# Reading the interface between a minibinder and FliS

The binder covers a largely helical surface of FliS, a flagellar secretion chaperone from Aeromonadaceae. Hydrophobic side chains lie there among polar and charged ones.

Target sequence: MRGSMKAYKSVALDSQKQVASPYQVVKMLLAGALERMAKARVAIENKDYAERGELLTATLLILAELRMSLDHEAGGEIANNLENLYEFMMNELVQANSNNDAERLESVSSLLRGIKEGWDSIPVEYQK

Starting minibinder, 84 residues: MAYLEFFKKQAESFPDDEEFRRFLEENAPLIEEYDRRMEERYERGGEPSEEERELNRKVEPILGMLAPLIVGAARRAAEREAAQ

Co-folded model of the target and the binder:
């Protein structure tokens, strides 16, 4: 758990200290991506393809930000594994968007939810 | 890349991590079926069948566990090295 915080760059954390703690910024990004994917699934069900496209494009940008924030020197193998997971999820999201595929979208949500649950479980004394 | 193939490849970095290996082995048949069904639906198009939806409901919690298990395997490996 604690090693996961080290996987993210201090530069991104420093930039975001003006608004929220580094821990809280990553937490908000994970939650924002999950929220947009949930809305995109509803948009697919309602055949609102423009809304699906907007929501999934925003989700891809959030995942790219999370990936770009990784610090492989400080995070080591944890950062490498998170990068692989984010890349895999981004590729799957592109497919879900292209094919209007709600089931593939839900699978990506399940992966990211697992990452977020791990992040949320970091003891409060380490959430700085 | 298929889901099972992806996680097997990540597991190659941590061959001695029993927790991740066992979980992946126990669930591999379901993940493999899921991969096959996804590929078939991609090729044919259209809506998932009720059987496919039921499979997806079984696989979703497994995927939710695999992501943190891989990160956990990396953490455990780093901890073992630091303890030397």
């Amino acid at each position: 758990m604690r090693g996961s915080m080290k996987a993210y760059k201090s530069v991104a954390l420093d930039s975001q200290k003006q608004v929220a703690s580094p821990y809280q910024v990553v937490k908000m990004l994970l939650a924002g991506a999950l929220e947009r994917m949930a809305k995109a699934r509803v948009a697919i069900e309602n055949k609102d393809y423009a809304e699906r496209g907007e929501l999934l494009t925003a989700t891809l940008l959030i995942l790219a930000e999370l990936r770009m924030s990784l610090d492989h020197e400080a995070g080591g193998e944890i950062a490498n594994n998170l990068e692989n997971l984010y890349e895999f999820m981004m590729n799957e999201l592109v497919q879900a968007n292209s094919n209007n595929d709600a089931e593939r979208l839900e699978s990506v949500s399940s992966l990211l939810r697992g990452i977020k649950e791990g992040w949320d479980s970091i003891p409060v004394e380490y959430q700085k | 890349m298929a889901y099972l193939e992806f996680f097997k490849k990540q597991a190659e970095s941590f061959p001695d991590d029993e927790e991740f290996r066992r979980f992946l082995e126990e669930n591999a048949p379901l993940i493999e079926e899921y991969d096959r069904r996804m590929e078939e639906r991609y090729e044919r198009g259209g809506e998932p069948s009720e059987e496919e939806r039921e499979l997806n409901r079984k696989v979703e919690p497994i995927l939710g566990m695999l992501a943190p298990l891989i990160v956990g395997a990396a953490r455990r490996a780093a901890e073992r090295e630091a303890a030397q």

Binder helices 1 and 3 cover target L85, F88 and L111, while helix 2 lies along the stretch from target N99 to S107. All structures and binding outcomes here are computed predictions, with no experimental measurements behind them. Each variant makes one or more swaps in the running best, initially the starting design.

## 1. Y3F

Q: Is the Y3F variant worse at binding the target than the running best?

A: Yes, it is predicted to be far worse. In helix 1, binder Y3 rests against target F88, E92, S107 and L111. Phenylalanine lacks only the hydroxyl, yet loses the L111 contact. The hydroxyl may suit the polar edge of this patch, and Y3 stays.

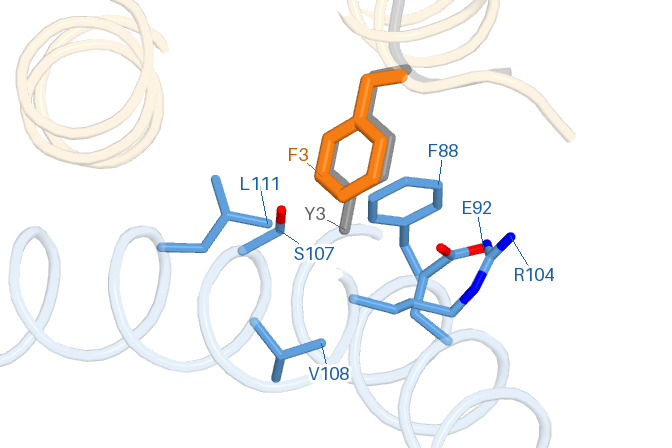
Y3F beside target F88, E92, S107 and L111, with the old side chain gray, the new one orange and target residues blue. Throughout, dashed lines are the polar contacts of just the one model drawn; the text counts only contacts that most of the models share.

## 2. R75M

Q: Does R75M render the binder less effective at binding the target?

A: No, it is modelled as about equally effective. Binder R75, in helix 3, only grazes target M1 and I78. Methionine settles more closely against I78, but the hydrophobic contact brings no clear benefit, so the swap is not kept.

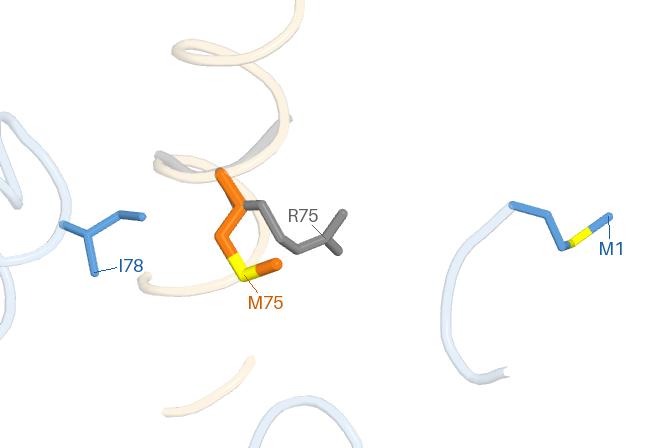
R75M near target M1 and I78.

## 3. Q10S+E60S+A67R

Q: Imagine a binder that differs from the running best only by Q10S+E60S+A67R. How would its affinity compare?

A: Predicted affinity is much lower. Binder S10, in helix 1, loses glutamine's hydrogen bond to target N84. In helix 3, S60 removes a negative charge near target E103 and E106 and bonds to S110. Binder R67 reaches target L82 but gives up alanine's contacts with L85 and L111. A charge among hydrophobic residues could be costly, though no swap is isolated here. All are dropped.

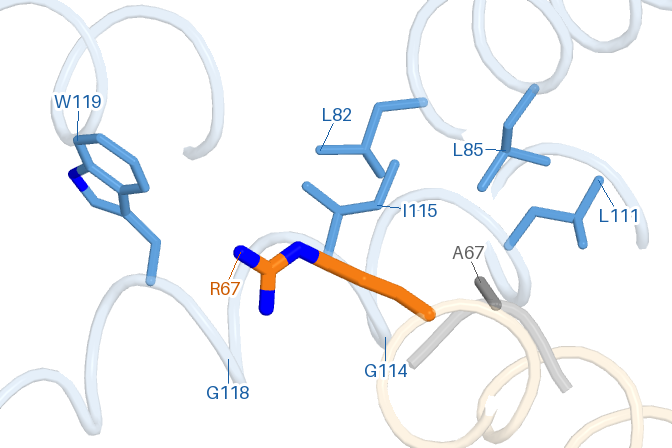
A67R among target L82, L85, L111 and I115.

## 4. F14K+A67I

Q: What does F14K+A67I do to binding?

A: It greatly weakens predicted binding. Beforehand, binder loop residue F14 touches target N81, and binder A67 nestles against target L85, L111 and I115. The variant cannot be placed reliably on the target, so contacts cannot explain the result. The starting design stands.

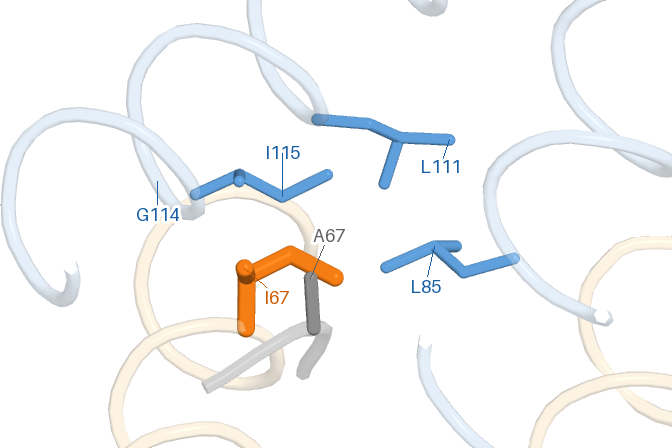
A67I with target L85, L111, G114 and I115.

## 5. Y42S

Q: What happens to affinity when Y42S is introduced into the binder?

A: Computed affinity rises. In helix 2, binder Y42 leans on target N99, whereas serine forms a hydrogen bond with target R104. A small polar group seems to suit this charged region better than a large ring. Binder F14 also gains contact with target E77. This variant becomes the running best.

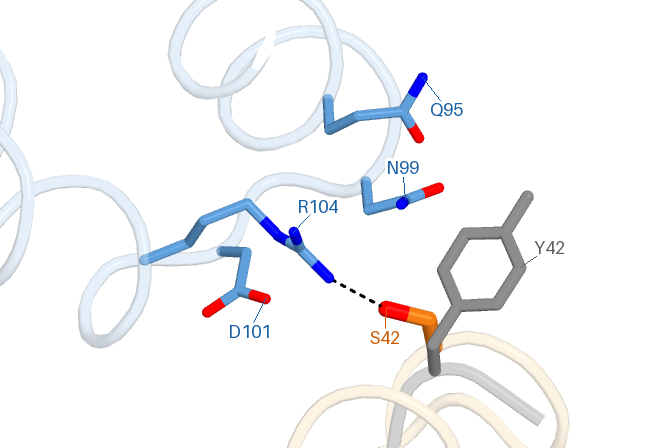
Y42S near target N99, D101 and R104.

## 6. A67L

Q: Is the A67L variant a worse binder than the running best?

A: No, the two are predicted to be roughly equivalent. Binder A67 touches target L111 in the running best, while leucine reaches L82 and I115 instead. Binder S13 gains a hydrogen bond to target N81, but binder F7, F14 and P68 lose contacts. Gains and losses may cancel, and alanine stays.

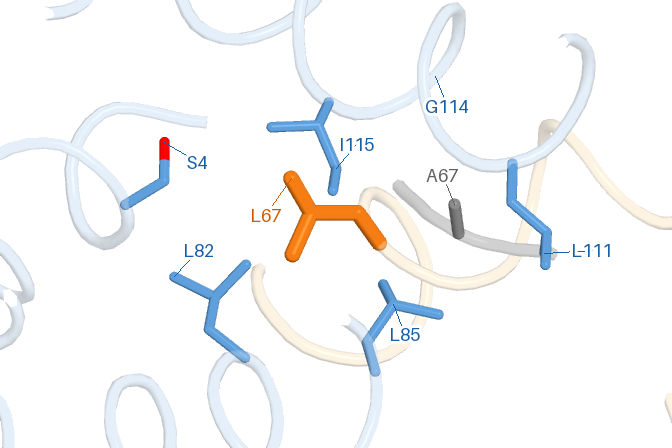
A67L among target L82, L111 and I115.

## 7. Y3F

Q: With S42 in place, does Y3F make the binder less effective?

A: Yes, it is expected to bind less well. This time the ring keeps all its target neighbours, including L111, while binder F14 loses target E77. Losing L111 therefore cannot be the general explanation, and the hydroxyl itself may matter. Y3 is retained.

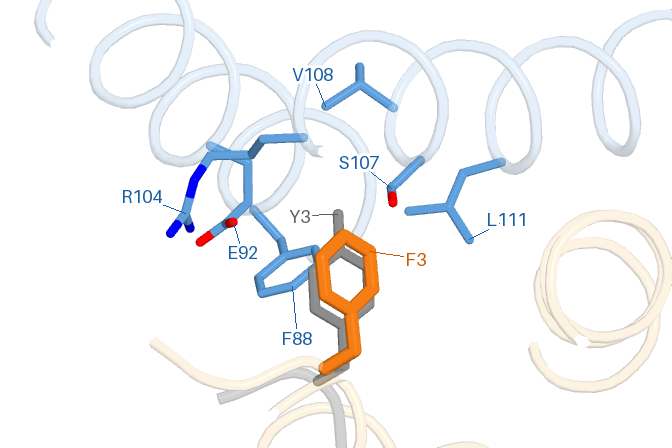
Y3F facing target F88, E92, S107 and L111.

## 8. Y3L+A67Q

Q: Suppose the running best is changed only by Y3L+A67Q. How would affinity compare?

A: Modelled affinity is lower. Of tyrosine's target partners, binder L3 keeps only F88. Binder Q67 trades target L111 for L82 and I115, placing a polar amide among hydrophobic side chains. Either swap could hurt, and new hydrogen bonds to target N81 and E77 evidently do not compensate. Neither swap is kept.

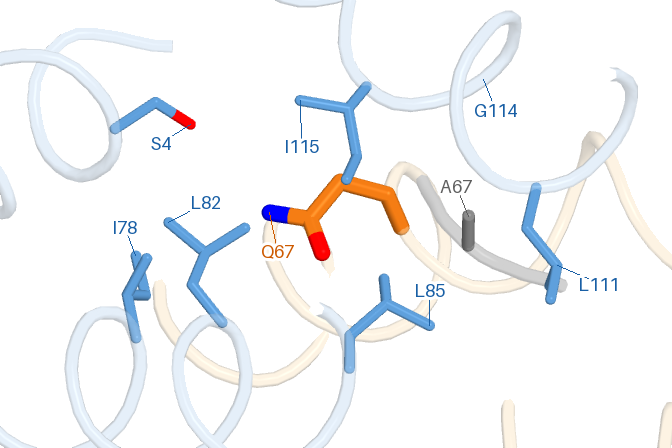
A67Q among target L82, L111 and I115.

## 9. A74I

Q: What does A74I do to binding?

A: It weakens binding in the prediction. At this helix 3 position, both side chains meet target E77 and I78. Elsewhere, some contacts form, but binder F7 loses target L111 and binder Q10 loses its bond to target N84. The extra bulk may shift how the binder sits, and A74 stays.

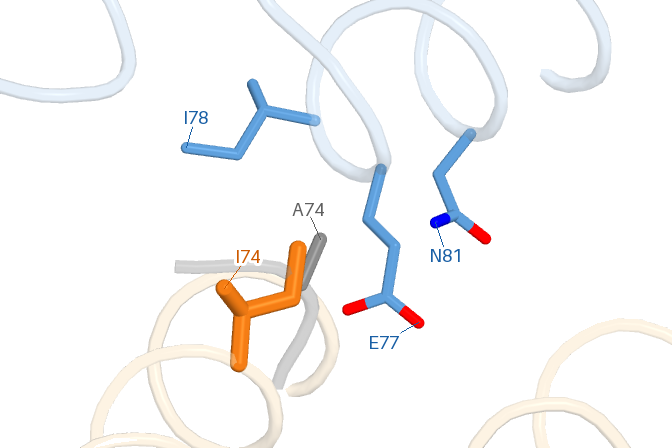
A74I beside target E77, I78 and N81.

## 10. F14Y+I70L

Q: What happens to affinity when F14Y+I70L is introduced?

A: Predicted affinity rises sharply. Binder F14 simply touches target E77 and N81, while tyrosine, with its added hydroxyl, hydrogen-bonds to both. In helix 3, binder I70 only brushes target N81, whereas L70 lies against N81 and L85 and makes a backbone hydrogen bond to N81. Both swaps plausibly help, though their shares are unknown. Both enter the running best.

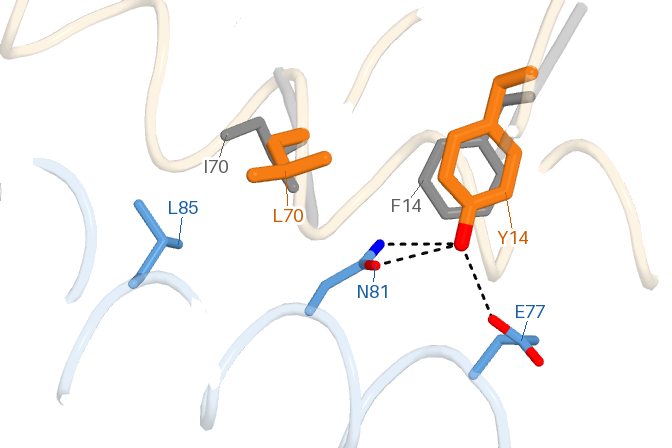
F14Y+I70L around target E77, N81 and L85.

## 11. M1Q+A2G+Y34R

Q: Is the M1Q+A2G+Y34R variant worse at binding than the running best?

A: No, it is predicted to be better. Binder Q1 has less contact with target F88 than methionine does, and position 2 remains peripheral. In helix 2, R34 preserves tyrosine's hydrogen bond to target S107, and its charge may suit nearby target E103. Binder Y3 also gains a hydrogen bond to target E92. No swap can be credited alone, and all are carried forward.

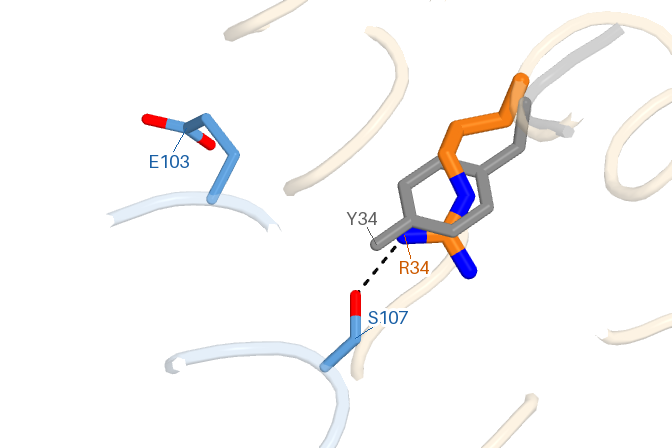
Y34R near target E103 and S107.

## 12. G64A

Q: Does G64A render the binder less effective?

A: No, computed binding is about the same. In helix 3, glycine and alanine alike only skim target S110 and G114, so the added methyl seems to have little to do. The running best keeps G64.

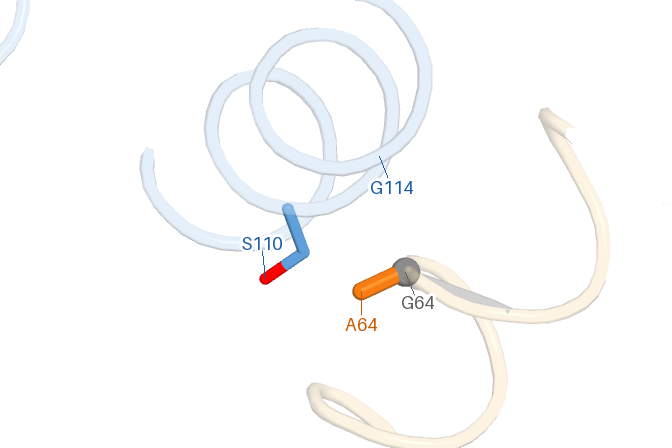
G64A opposite target S110 and G114.

## 13. F6L+R41F+R53Q

Q: Picture the running best with F6L+R41F+R53Q. How would its affinity compare?

A: Expected affinity is lower. Binder L6, in helix 1, keeps target L85 and F88 but loses N84. In helix 2, F41 touches target D101 without arginine's salt bridge. Position 53, in helix 3, hardly reaches target E103 either way. The lost bridge is a plausible cost, but binder Y3 also loses its bond to target E92, so the cause is uncertain. The variant is dropped.

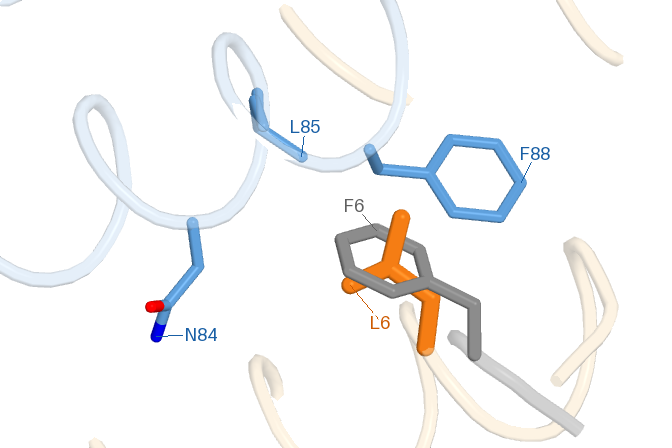
F6L beside target N84, L85 and F88.

## 14. Y3F+L70E

Q: What does Y3F+L70E do to binding?

A: It weakens modelled binding. Binder F3 keeps the ring contacts but cannot hydrogen-bond to target E92. Binder E70 still bonds to target N81, while bringing a charge next to hydrophobic target L85. Y3F alone is unfavorable in earlier variants, so the role of L70E is unclear. Neither is kept.

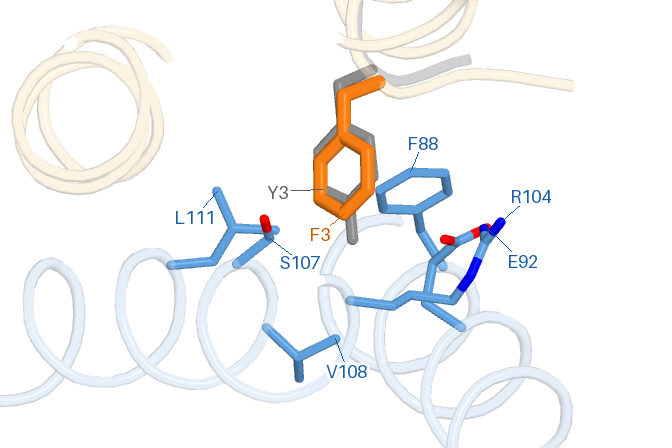
Y3F with target F88, E92, S107 and L111.

## 15. L63F+A74I

Q: What happens to affinity when the binder takes on L63F+A74I?

A: Predicted affinity falls steeply. Binder L63, in helix 3, fits against target S107 and L111, but phenylalanine keeps only S107. Binder I74 adds target N81, while the hydrogen bonds to target E92 and N84 disappear. A74I is already unfavorable alone, and the bulkier F63 may add to the disturbance. The running best stands.

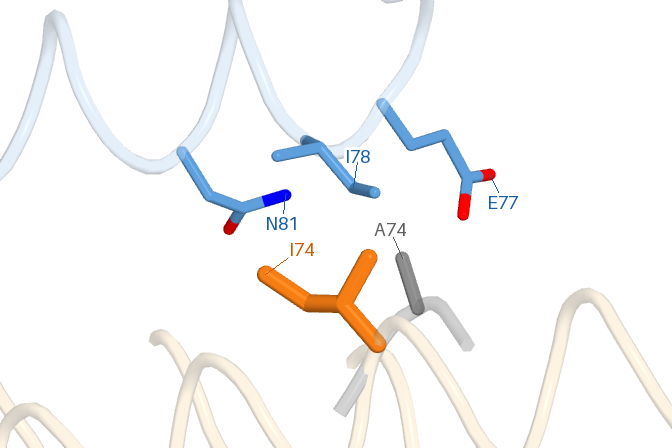
A74I next to target E77, I78 and N81.

## 16. F6V+P68L

Q: Is the F6V+P68L variant worse at binding than the running best?

A: No, it is predicted to be comparable. Binder V6 retains target F88 but loses N84 and L85. In helix 3, L68 keeps proline's contact with target G114 and adds E117. Binder Q10 moves its hydrogen bonding from target N84 to N81. These changes may offset one another, and the variant is not adopted.

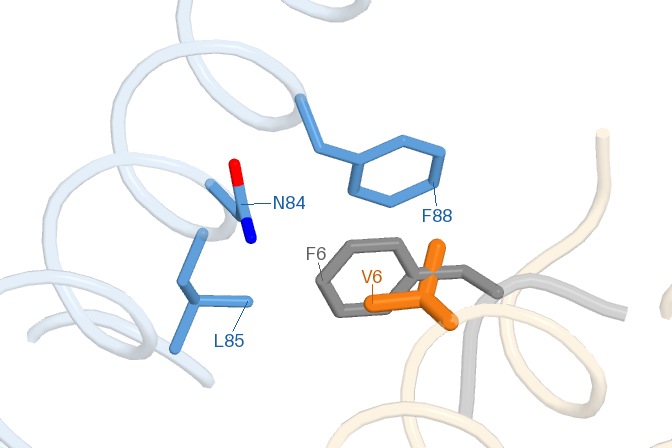
F6V near target N84, L85 and F88.

## The resulting design

The overall best is variant 11, carrying M1Q+A2G+F14Y+Y34R+Y42S+I70L. It is predicted to bind far better than the start, and its interface is modelled with confidence.

Final sequence: QGYLEFFKKQAESYPDDEEFRRFLEENAPLIEERDRRMEERSERGGEPSEEERELNRKVEPILGMLAPLLVGAARRAAEREAAQ

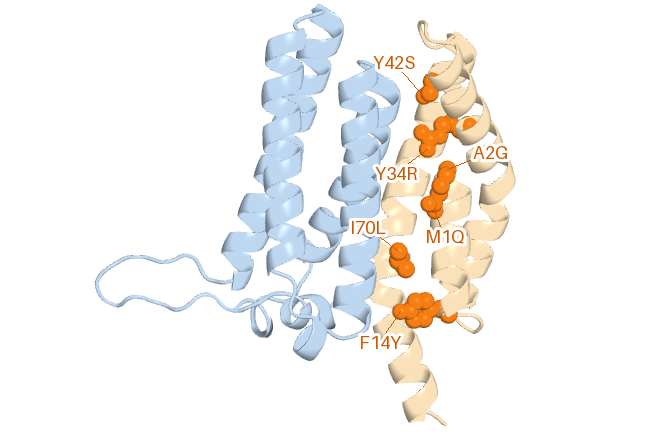
The final complex, with the target pale blue, the binder pale orange and side chains that differ from the start as orange spheres.

## What FliS wants from a binder

The predictions favor hydrophobic cover over target L85, F88 and L111, supplied by binder Y3, F6, F7, L63, A67 and L70. Tyrosine at position 3 has the clearest support, since even phenylalanine fares worse.

Around that center, they favor polar partners. Small binder S42 bonds to target R104 and helps as a lone swap. Less directly supported are binder Y14 bonding to target E77 and N81, binder Q10 to target N84, binder R34 to target S107, and the salt bridge from binder R41 to target D101.

They argue against removing the Y3 hydroxyl or enlarging binder A74 to isoleucine. Phenylalanine at binder position 41 or 63, and arginine, glutamine or isoleucine at 67, also warrant caution, though each appears only alongside other swaps. Position 67 tolerates leucine as well as alanine, so side-chain shape and polarity may matter more there than size alone.